# Shaping a minibinder for a Post-SET domain-containing protein

A phenylalanine near the end of a long helix marks the binding site on this target, a Post-SET domain-containing protein from Actinomycetota. Hydrophobic side chains and arginines line the same helix, with strands and loops alongside. All structures and binding effects described here are computed, and none was measured in an experiment.

Target sequence: MNAELVRIATTEAIFRNVNERIAESAQRFDADEAEFVCECGDRSCTHRLETPLDDYERVRAKPTRFLLAPGHEDGAIEKVVEQRGRFQVVEKFERTVVATVRSLNPRKPKPA

Starting binder, 86 residues: MSKEFEERLEKFEGELKEIFEEFKEEFKKKKYGESPIELANKYIDKIDEIMEKLYKEAKSSGNPKEAFQIMIQAIKYEALILIKLL

In silico complex, binder last:
């Protein structure tokens, strides 16, 4: 049971890392938007989400928020907090998932 | 916008797809004794090589948009390779 939730959360964190690389590449190409991948836990998901970089950065400011295709949320682990037609933002609330995605967050503020 | 650049992009896109399909076939065989991680790294390295060539050509050509879409696809392939290890 917890292992399945860790697997799902790890998959979502891997797609978050994909989107971090997409955002970095968009900046290298001086673009102000990109087609991000859906960060749902379904490894077969092929949705691309056209998202302005400013909106993407706002999602990444909170380690428990994820960028999903509309309708791809799992109500058992996350709640939709924004809907933008072509994409939505969810917030994880299930405690195993929250712990997992926080521990895998590539953005590490490091206070001394 | 140049015809030469578009042909190069199609070649890169084809190479990326072929690398990923080859990875999937080798991963299925399950005779990879010691290390599925080594198999994944082998194919990730191949994709990384193509992405660097693609970035260099896109930067010198002045037409980065299509190349950027192919780089996004490459990044996705690398993630799917890693997910197979889960």
């Amino acid at each position: 049971m917890n292992a399945e939730l860790v697997r799902i959360a790890t998959t979502e964190a891997i797609f978050r890392n994909v989107n971090e690389r997409i955002a970095e590449s968009a900046q290298r190409f001086d673009a102000d938007e990109a087609e991000f991948v859906c960060e749902c836990g379904d490894r077969s998901c092929t949705h691309r989400l056209e998202t302005p970089l400013d909106d993407y950065e706002r999602v990444r400011a909170k380690p428990t928020r994820f960028l999903l295709a509309p309708g791809h949320e799992d109500g058992a682990i996350e709640k939709v907090v924004e809907q933008r037609g072509r994409f939505q933002v969810v917030e994880k609330f299930e405690r195993t998932v929250v712990a997992t995605v926080r521990s895998l967050n590539p953005r590490k503020p490091k206070p001394a | 916008m140049s015809k030469e650049f578009e042909e190069r992009l199609e070649k890169f896109e084809g190479e990326l797809k072929e690398i990923f399909e080859e990875f999937k076939e080798e991963f299925k065989k399950k005779k990879y004794g010691e290390s599925p991680i080594e198999l994944a790294n082998k194919y990730i390295d191949k994709i990384d090589e193509i992405m660097e060539k693609l970035y260099k050509e896109a930067k010198s050509s002045g037409n980065p948009k299509e190349a950027f879409q192919i780089m996004i696809q490459a990044i996705k392939y690398e993630a799917l390779i890693l997910i197979k290890l889960l």

The binder lays its third helix along the site, from target Phe29 to Thr11, while its second helix meets target Arg21, Arg28 and Phe29. Each variant changes the binder and is compared with the working design, the best one so far.

## Glu78→Gly

Q: Glu78, in helix 3, forms a salt bridge with target Arg21. What happens with glycine there?

A: Predicted binding is reduced, and no reliable bound arrangement emerges. Glycine cannot form the bridge and may also loosen the helix.

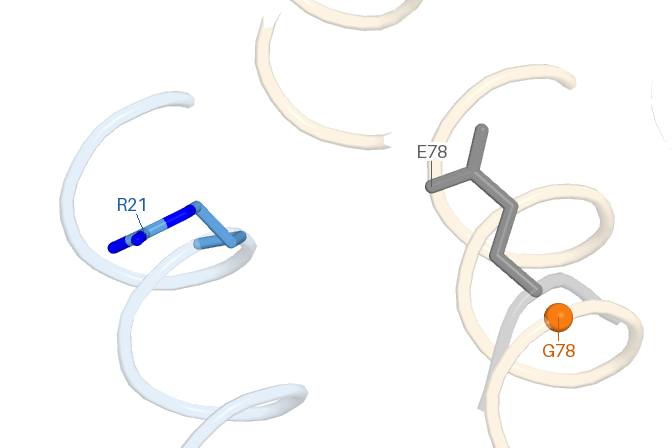
Glu78→Gly near target Arg21, with the old side chain in gray, the new in orange and target residues in blue. Dashes in these pictures mark polar contacts in a single prediction; the description keeps to bonds found in a majority of the models.

## Gln73→Tyr

Q: Gln73, in helix 3, only grazes target Arg48. How does tyrosine fare?

A: Computed binding goes down, and the binder's placement becomes uncertain. So marginal a contact does not explain the loss.

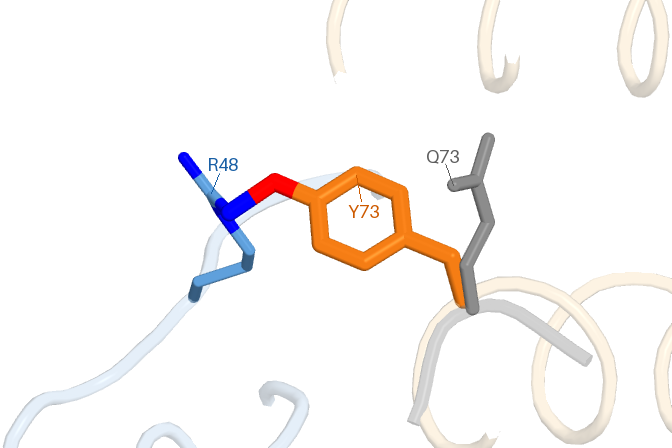
Gln73→Tyr beside target Arg48.

## Lys76→Ile

Q: Lys76, in helix 3, hydrogen-bonds to the backbone of target Cys45. What does isoleucine do?

A: It is predicted to stabilize the complex and joins the working design. Ile76 rests against target Val37, suggesting that hydrophobic packing suits this spot better than a charged group.

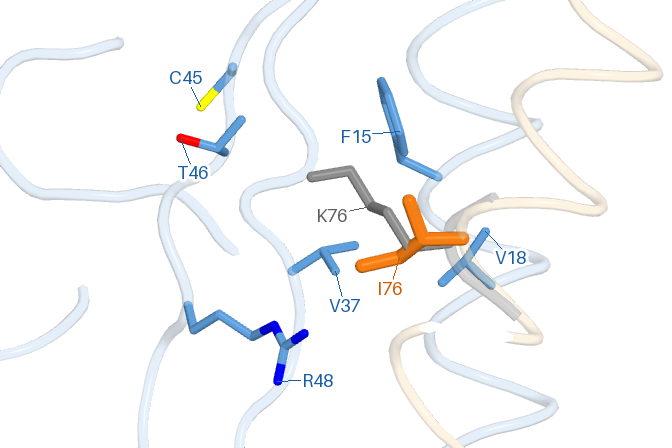
Lys76→Ile among target Val37, Cys45 and Arg48.

## Asp48→Trp, Gln73→Trp and Ile83→Gln

Q: Asp48, in helix 2, pairs with target Arg21. In helix 3, Gln73 brushes target Arg48, and Ile83 contacts target Ile14, Phe15 and Arg43. What if the first two become tryptophan and the third glutamine?

A: The modelled interaction gets much weaker, with no dependable pose. Lost charge pairing, added bulk and poorer packing could each contribute.

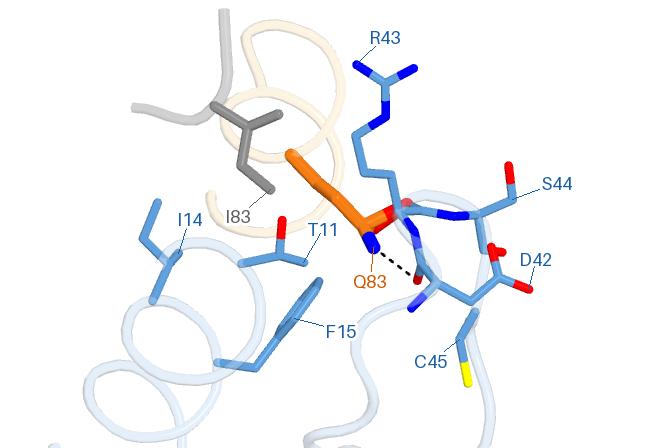
Ile83→Gln near target Ile14, Phe15 and Arg43.

## Met51→Tyr

Q: Met51, in helix 2, lightly touches target Arg21. What follows from tyrosine?

A: Computed binding falls sharply, and the binder cannot be placed with confidence. The rigid ring may crowd its neighbours, though the contacts do not establish this.

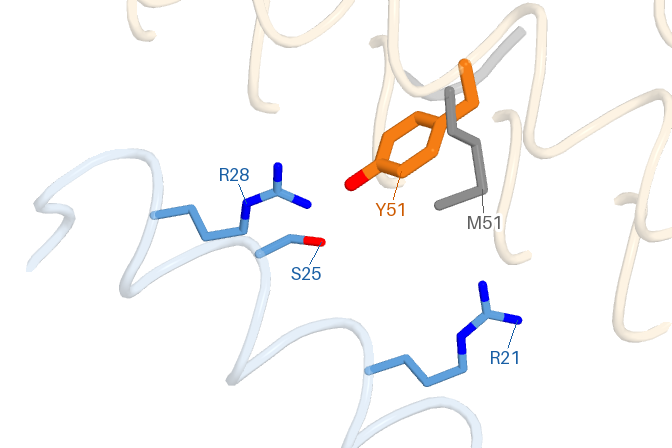
Met51→Tyr laid onto the earlier pose, near target Arg21, Ser25 and Arg28.

## Ile72→Leu

Q: Ile72, in helix 3, sits against target Ile22. Does its isomer leucine behave differently?

A: The change is predicted to be very harmful, leaving no trustworthy pose. Both residues are hydrophobic, so shape probably matters: isoleucine branches at the beta carbon, leucine farther out.

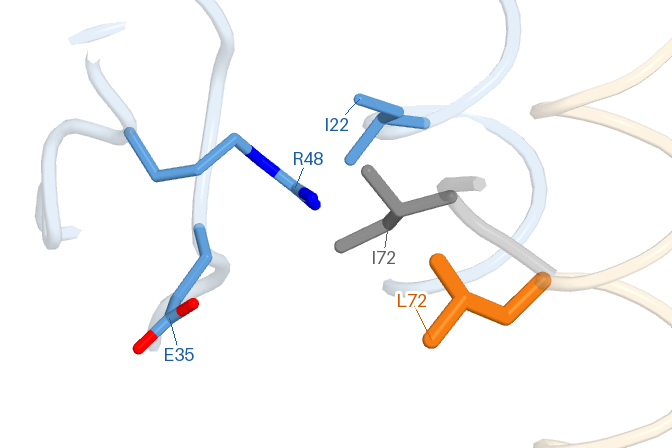
Ile72→Leu with target Ile22, Glu35 and Arg48.

## Ile76→Glu, Glu78→Tyr and Ile83→Met

Q: Ile76 touches target Val37, Glu78 pairs with target Arg21, and Ile83 meets target Ile14, Phe15 and Arg43. How do glutamate, tyrosine and methionine compare?

A: Together they are predicted to destabilize the complex. Glu76 bridges to target Arg48, Tyr78 has no lasting partner, and Met83 keeps only target Phe15. Binder Ala79 and Leu82 pick up target Val18 and Ile14, respectively, but the gains apparently fail to cover the losses.

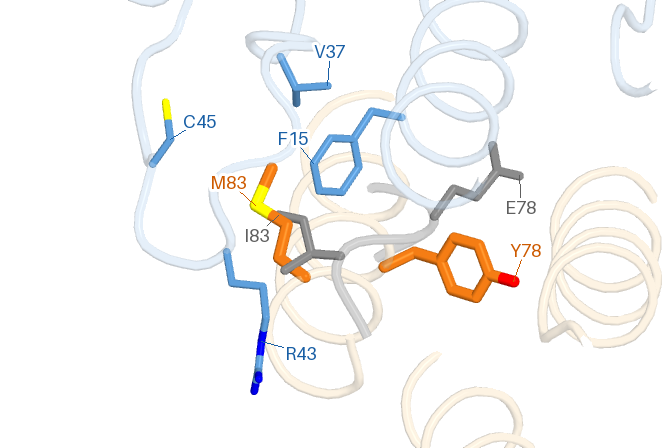
Ile83→Met and Glu78→Tyr with target Phe15, Val37 and Arg43, the old binder laid onto the new pose.

## Ala58→Met

Q: Ala58, in helix 2, lies against target Phe29. What does the longer methionine do?

A: Predicted binding is essentially unchanged, so alanine stays. Met58 still meets Phe29, and binder Leu86 gains target Thr11. Perhaps offsetting that, binder Asp48 and Glu52 lose their bridges to target Arg21 and Arg28, and binder Tyr55 leaves Phe29.

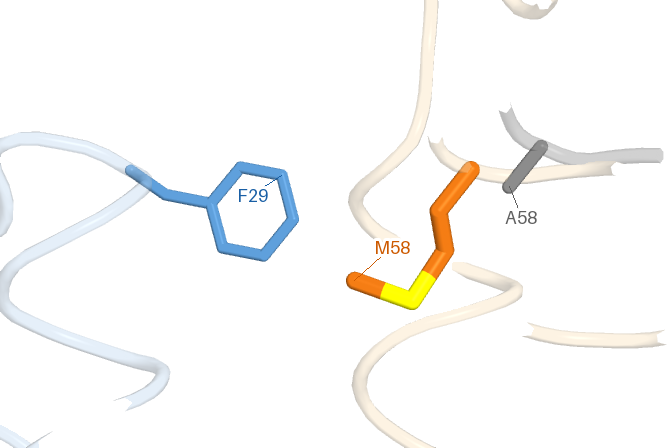
Ala58→Met by target Phe29, the old binder laid onto the new pose.

## Tyr55→Arg, Ala58→Trp and Glu78→Trp

Q: Tyr55, in helix 2, covers target Arg28 and Phe29, Ala58 also touches that ring, and Glu78 pairs with target Arg21. What about arginine at 55 and tryptophan at the others?

A: Predicted binding is greatly reduced, with no convincing pose. Charge repulsion, crowding and the lost bridge are all plausible causes.

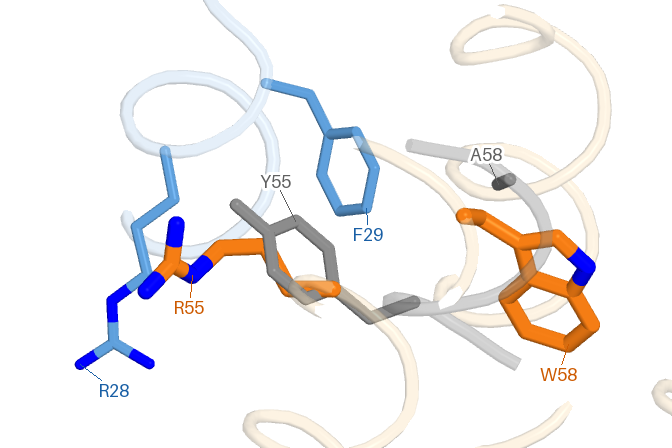
Tyr55→Arg and Ala58→Trp near target Arg28 and Phe29.

## Phe68→Tyr

Q: Phe68, in helix 3, nestles among target Ser25, Ala26, Phe29 and Ala34. Does adding a hydroxyl matter?

A: It is predicted to be harmless, but is not kept. Tyr68 retains all these contacts except Ala34, so the ring probably does much the same job.

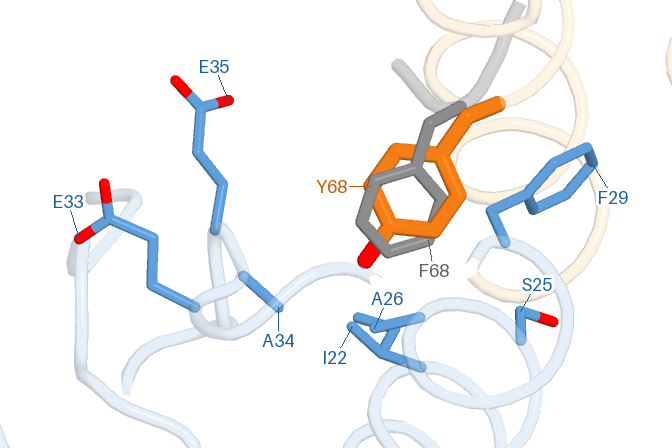
Phe68→Tyr among target Ser25, Ala26, Phe29 and Ala34.

## Ile83→Ser

Q: Ile83 leans on target Ile14, Phe15 and Arg43. What happens with a small, polar serine?

A: Computed binding holds about level, and isoleucine stays. Ser83 only skims Arg43, but binder Phe68, Ile76 and Ala79 gain target Ala31, Arg48 and Val18, respectively, which may compensate.

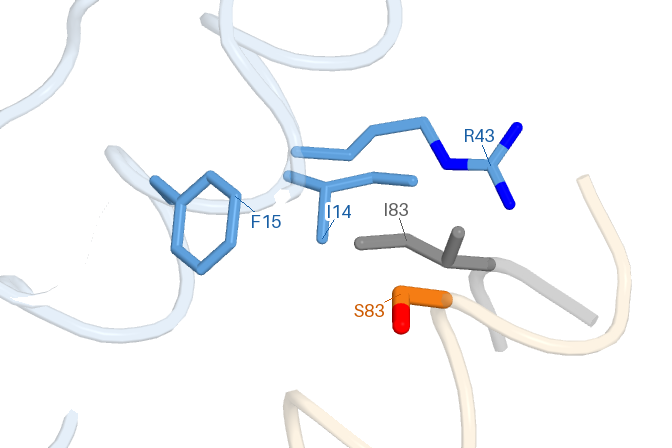
Ile83→Ser beside target Ile14, Phe15 and Arg43.

## Glu78→Asp

Q: Glu78 pairs with target Arg21. How does the shorter aspartate compare?

A: The modelled interaction is about as strong, and glutamate remains. Asp78 keeps the salt bridge, suggesting some latitude in length.

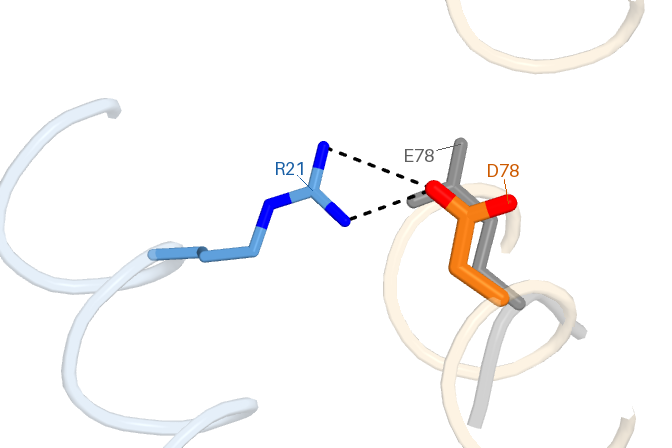
Glu78→Asp with target Arg21.

## Pro64→Arg

Q: Pro64, at the start of helix 3, touches target Phe29. What is the effect of arginine?

A: Computed binding goes up, and Arg64 enters the working design. It keeps Phe29 and forms a salt bridge with target Asp30, while binder Phe68 gains target Ala31. A long stem with a polar tip seems to suit this edge.

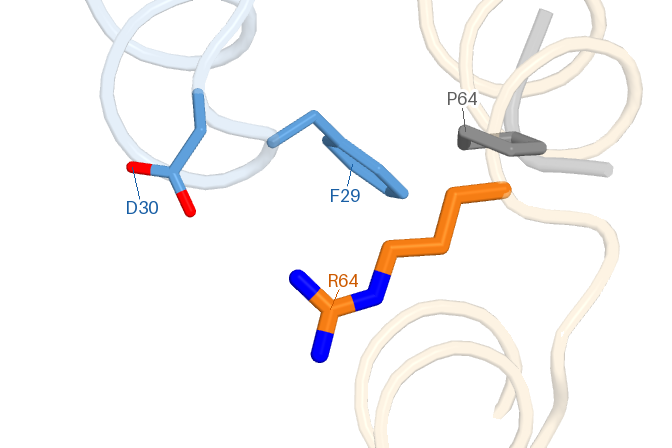
Pro64→Arg near target Phe29 and Asp30.

## Glu57→Ala

Q: Glu57, in helix 2, has no persistent target contact. What does alanine do?

A: Predicted binding stays about the same, and the change is not adopted. Ala57 also lacks a partner, as expected outside the interface.

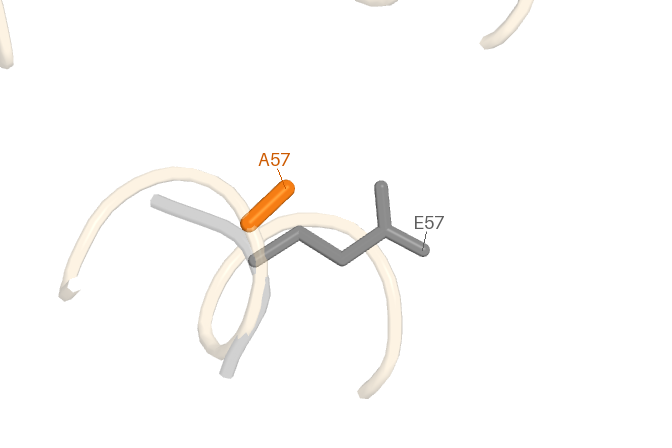
Glu57→Ala, with no target residue close enough to draw.

## Arg64→Leu

Q: Arg64 engages target Phe29 and Asp30. How does leucine fare?

A: The modelled interaction gets weaker. Leu64 touches Phe29 but cannot bridge to Asp30, and binder Ala58 loses Phe29. Hydrophobic contact alone apparently offers less here.

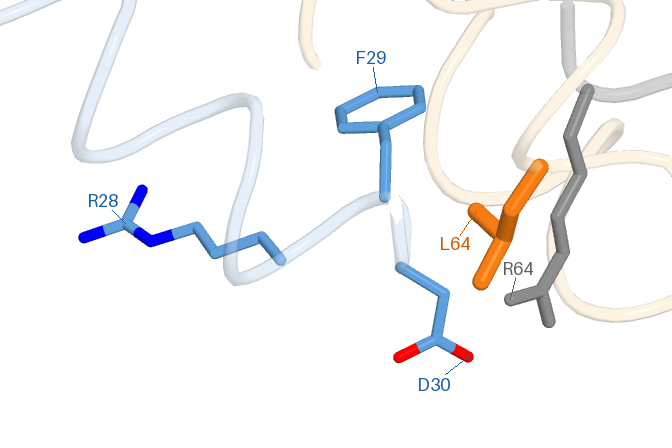
Arg64→Leu with target Arg28, Phe29 and Asp30.

## Glu78→Gln

Q: Glu78 forms a charge pair with target Arg21. What if it becomes neutral glutamine?

A: The swap is predicted to be harmless, though it is not carried forward. Gln78 hydrogen-bonds to Arg21, implying that a polar partner can suffice without a charge.

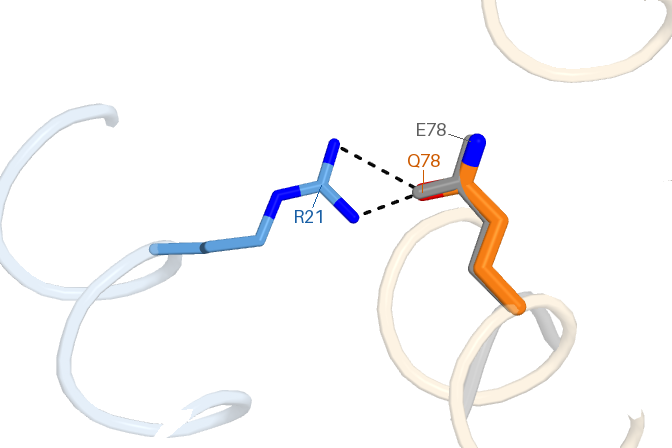
Glu78→Gln beside target Arg21.

## Arg64→Gln, Ile83→Val and Leu86→Gly

Q: Arg64 meets target Phe29 and Asp30, Ile83 meets target Ile14, Phe15 and Arg43, and the terminal Leu86 meets target Thr10 and Ile14. What comes of glutamine, valine and glycine?

A: They are predicted to destabilize the complex severely, and no reliable pose remains. Trimming both ends of the interface may remove too much, but no single change can be blamed.

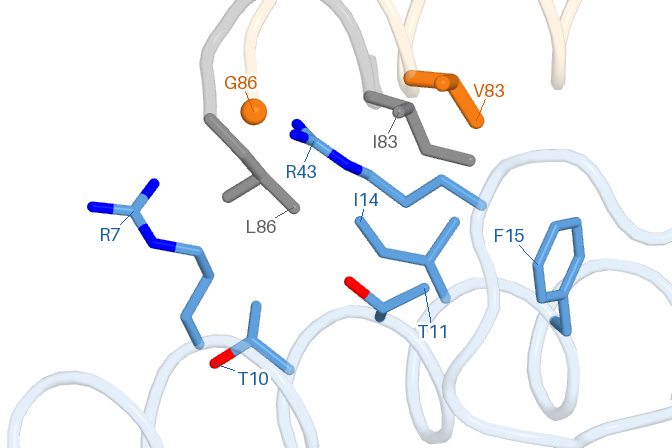
Ile83→Val and Leu86→Gly laid onto the earlier pose, near target Thr10, Ile14 and Phe15.

## Ala58→Val, Phe68→Leu and Ala79→Met

Q: Ala58 touches target Phe29, and Phe68 contacts target Ser25, Ala26, Phe29, Ala31 and Ala34. Ala79, in helix 3, meets target Val18. How do valine, leucine and methionine compare?

A: Computed binding hardly moves, so the working design stands. Val58 keeps Phe29, Leu68 gives up Ala31 and Ala34, and Met79 adds target Phe15. Binder Ile83 loses target Ile14, and binder Leu86 loses target Thr10. Gains and losses may cancel.

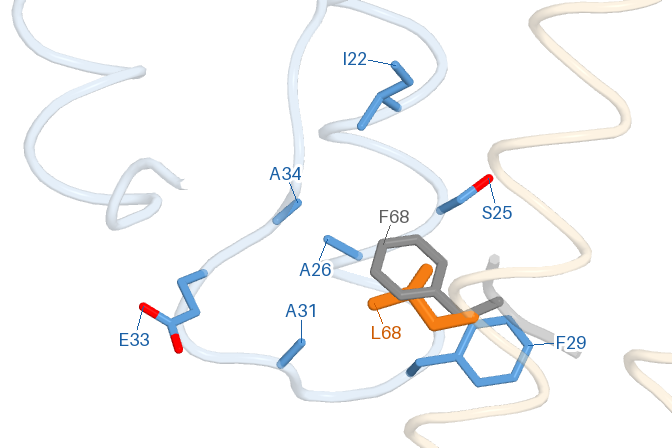
Phe68→Leu among target Ser25, Ala26, Phe29 and Ala34.

## Ile72→Thr, Ala79→Gly and Ile83→Leu

Q: Ile72 touches target Ile22, Ala79 touches target Val18, and Ile83 meets target Ile14, Phe15 and Arg43. What comes of threonine, glycine and leucine?

A: Predicted binding is greatly improved, and all three are kept. Thr72 holds Ile22, Gly79 just grazes Ile14 and Val18, and Leu83 adds target Thr11 to the old contacts. Binder Ile76 gains target Ile22, while binder Arg64 trades target Asp30 for a hydrogen bond to the backbone of target Arg28. Smaller residues may let the helix settle closer, with threonine preserving beta branching, but the credit cannot be divided.

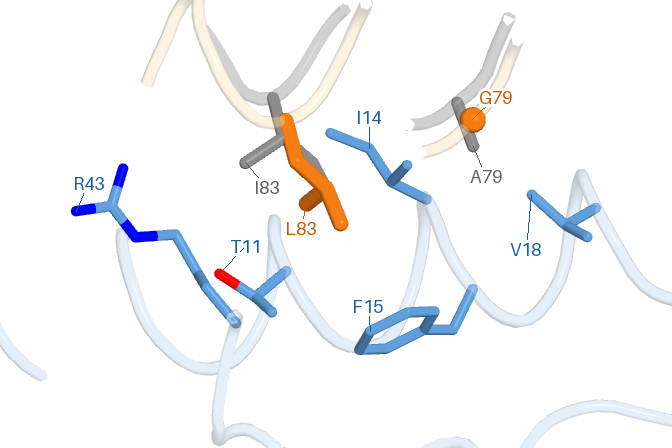
Ile83→Leu and Ala79→Gly near target Thr11, Ile14, Phe15 and Val18.

## The resulting design

The best design overall carries Pro64→Arg, Ile72→Thr, Lys76→Ile, Ala79→Gly and Ile83→Leu. Its interface is confidently modelled, and its predicted binding is far better than the starting binder's.

Final sequence: MSKEFEERLEKFEGELKEIFEEFKEEFKKKKYGESPIELANKYIDKIDEIMEKLYKEAKSSGNRKEAFQIMTQAIIYEGLILLKLL

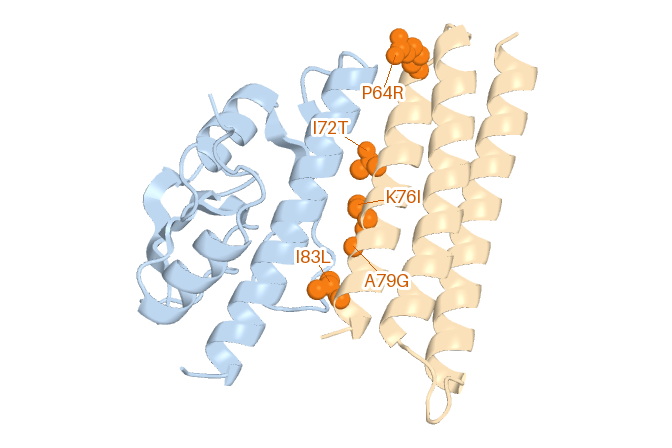
The final complex, target in pale blue and binder in pale orange, with side chains that differ from the start as orange spheres.

## What this target wants from a binder

The predictions favor a largely hydrophobic helical face with polar partners at its edges. Binder Tyr55, Ala58, Ala67, Phe68 and Met71 surround target Phe29, and tyrosine also serves at 68. Binder Ile75 and Ile76 cover target Val18, Ile22 and Val37, with isoleucine preferred over lysine at 76. Binder Leu83 and Leu86 cover the patch around target Ile14, although serine is tolerated at 83.

At the edges, the models favor arginine at binder position 64 over proline or leucine. Target Arg21 pairs with binder Asp48 and with an acid or amide at 78.

Beta-branched residues appear to suit binder position 72, with Thr72, Gly79 and Leu83 supported only as a set. The predictions argue against leucine at 72, glycine at 78, tyrosine at 51 or 73, and trimming both ends of the interface together.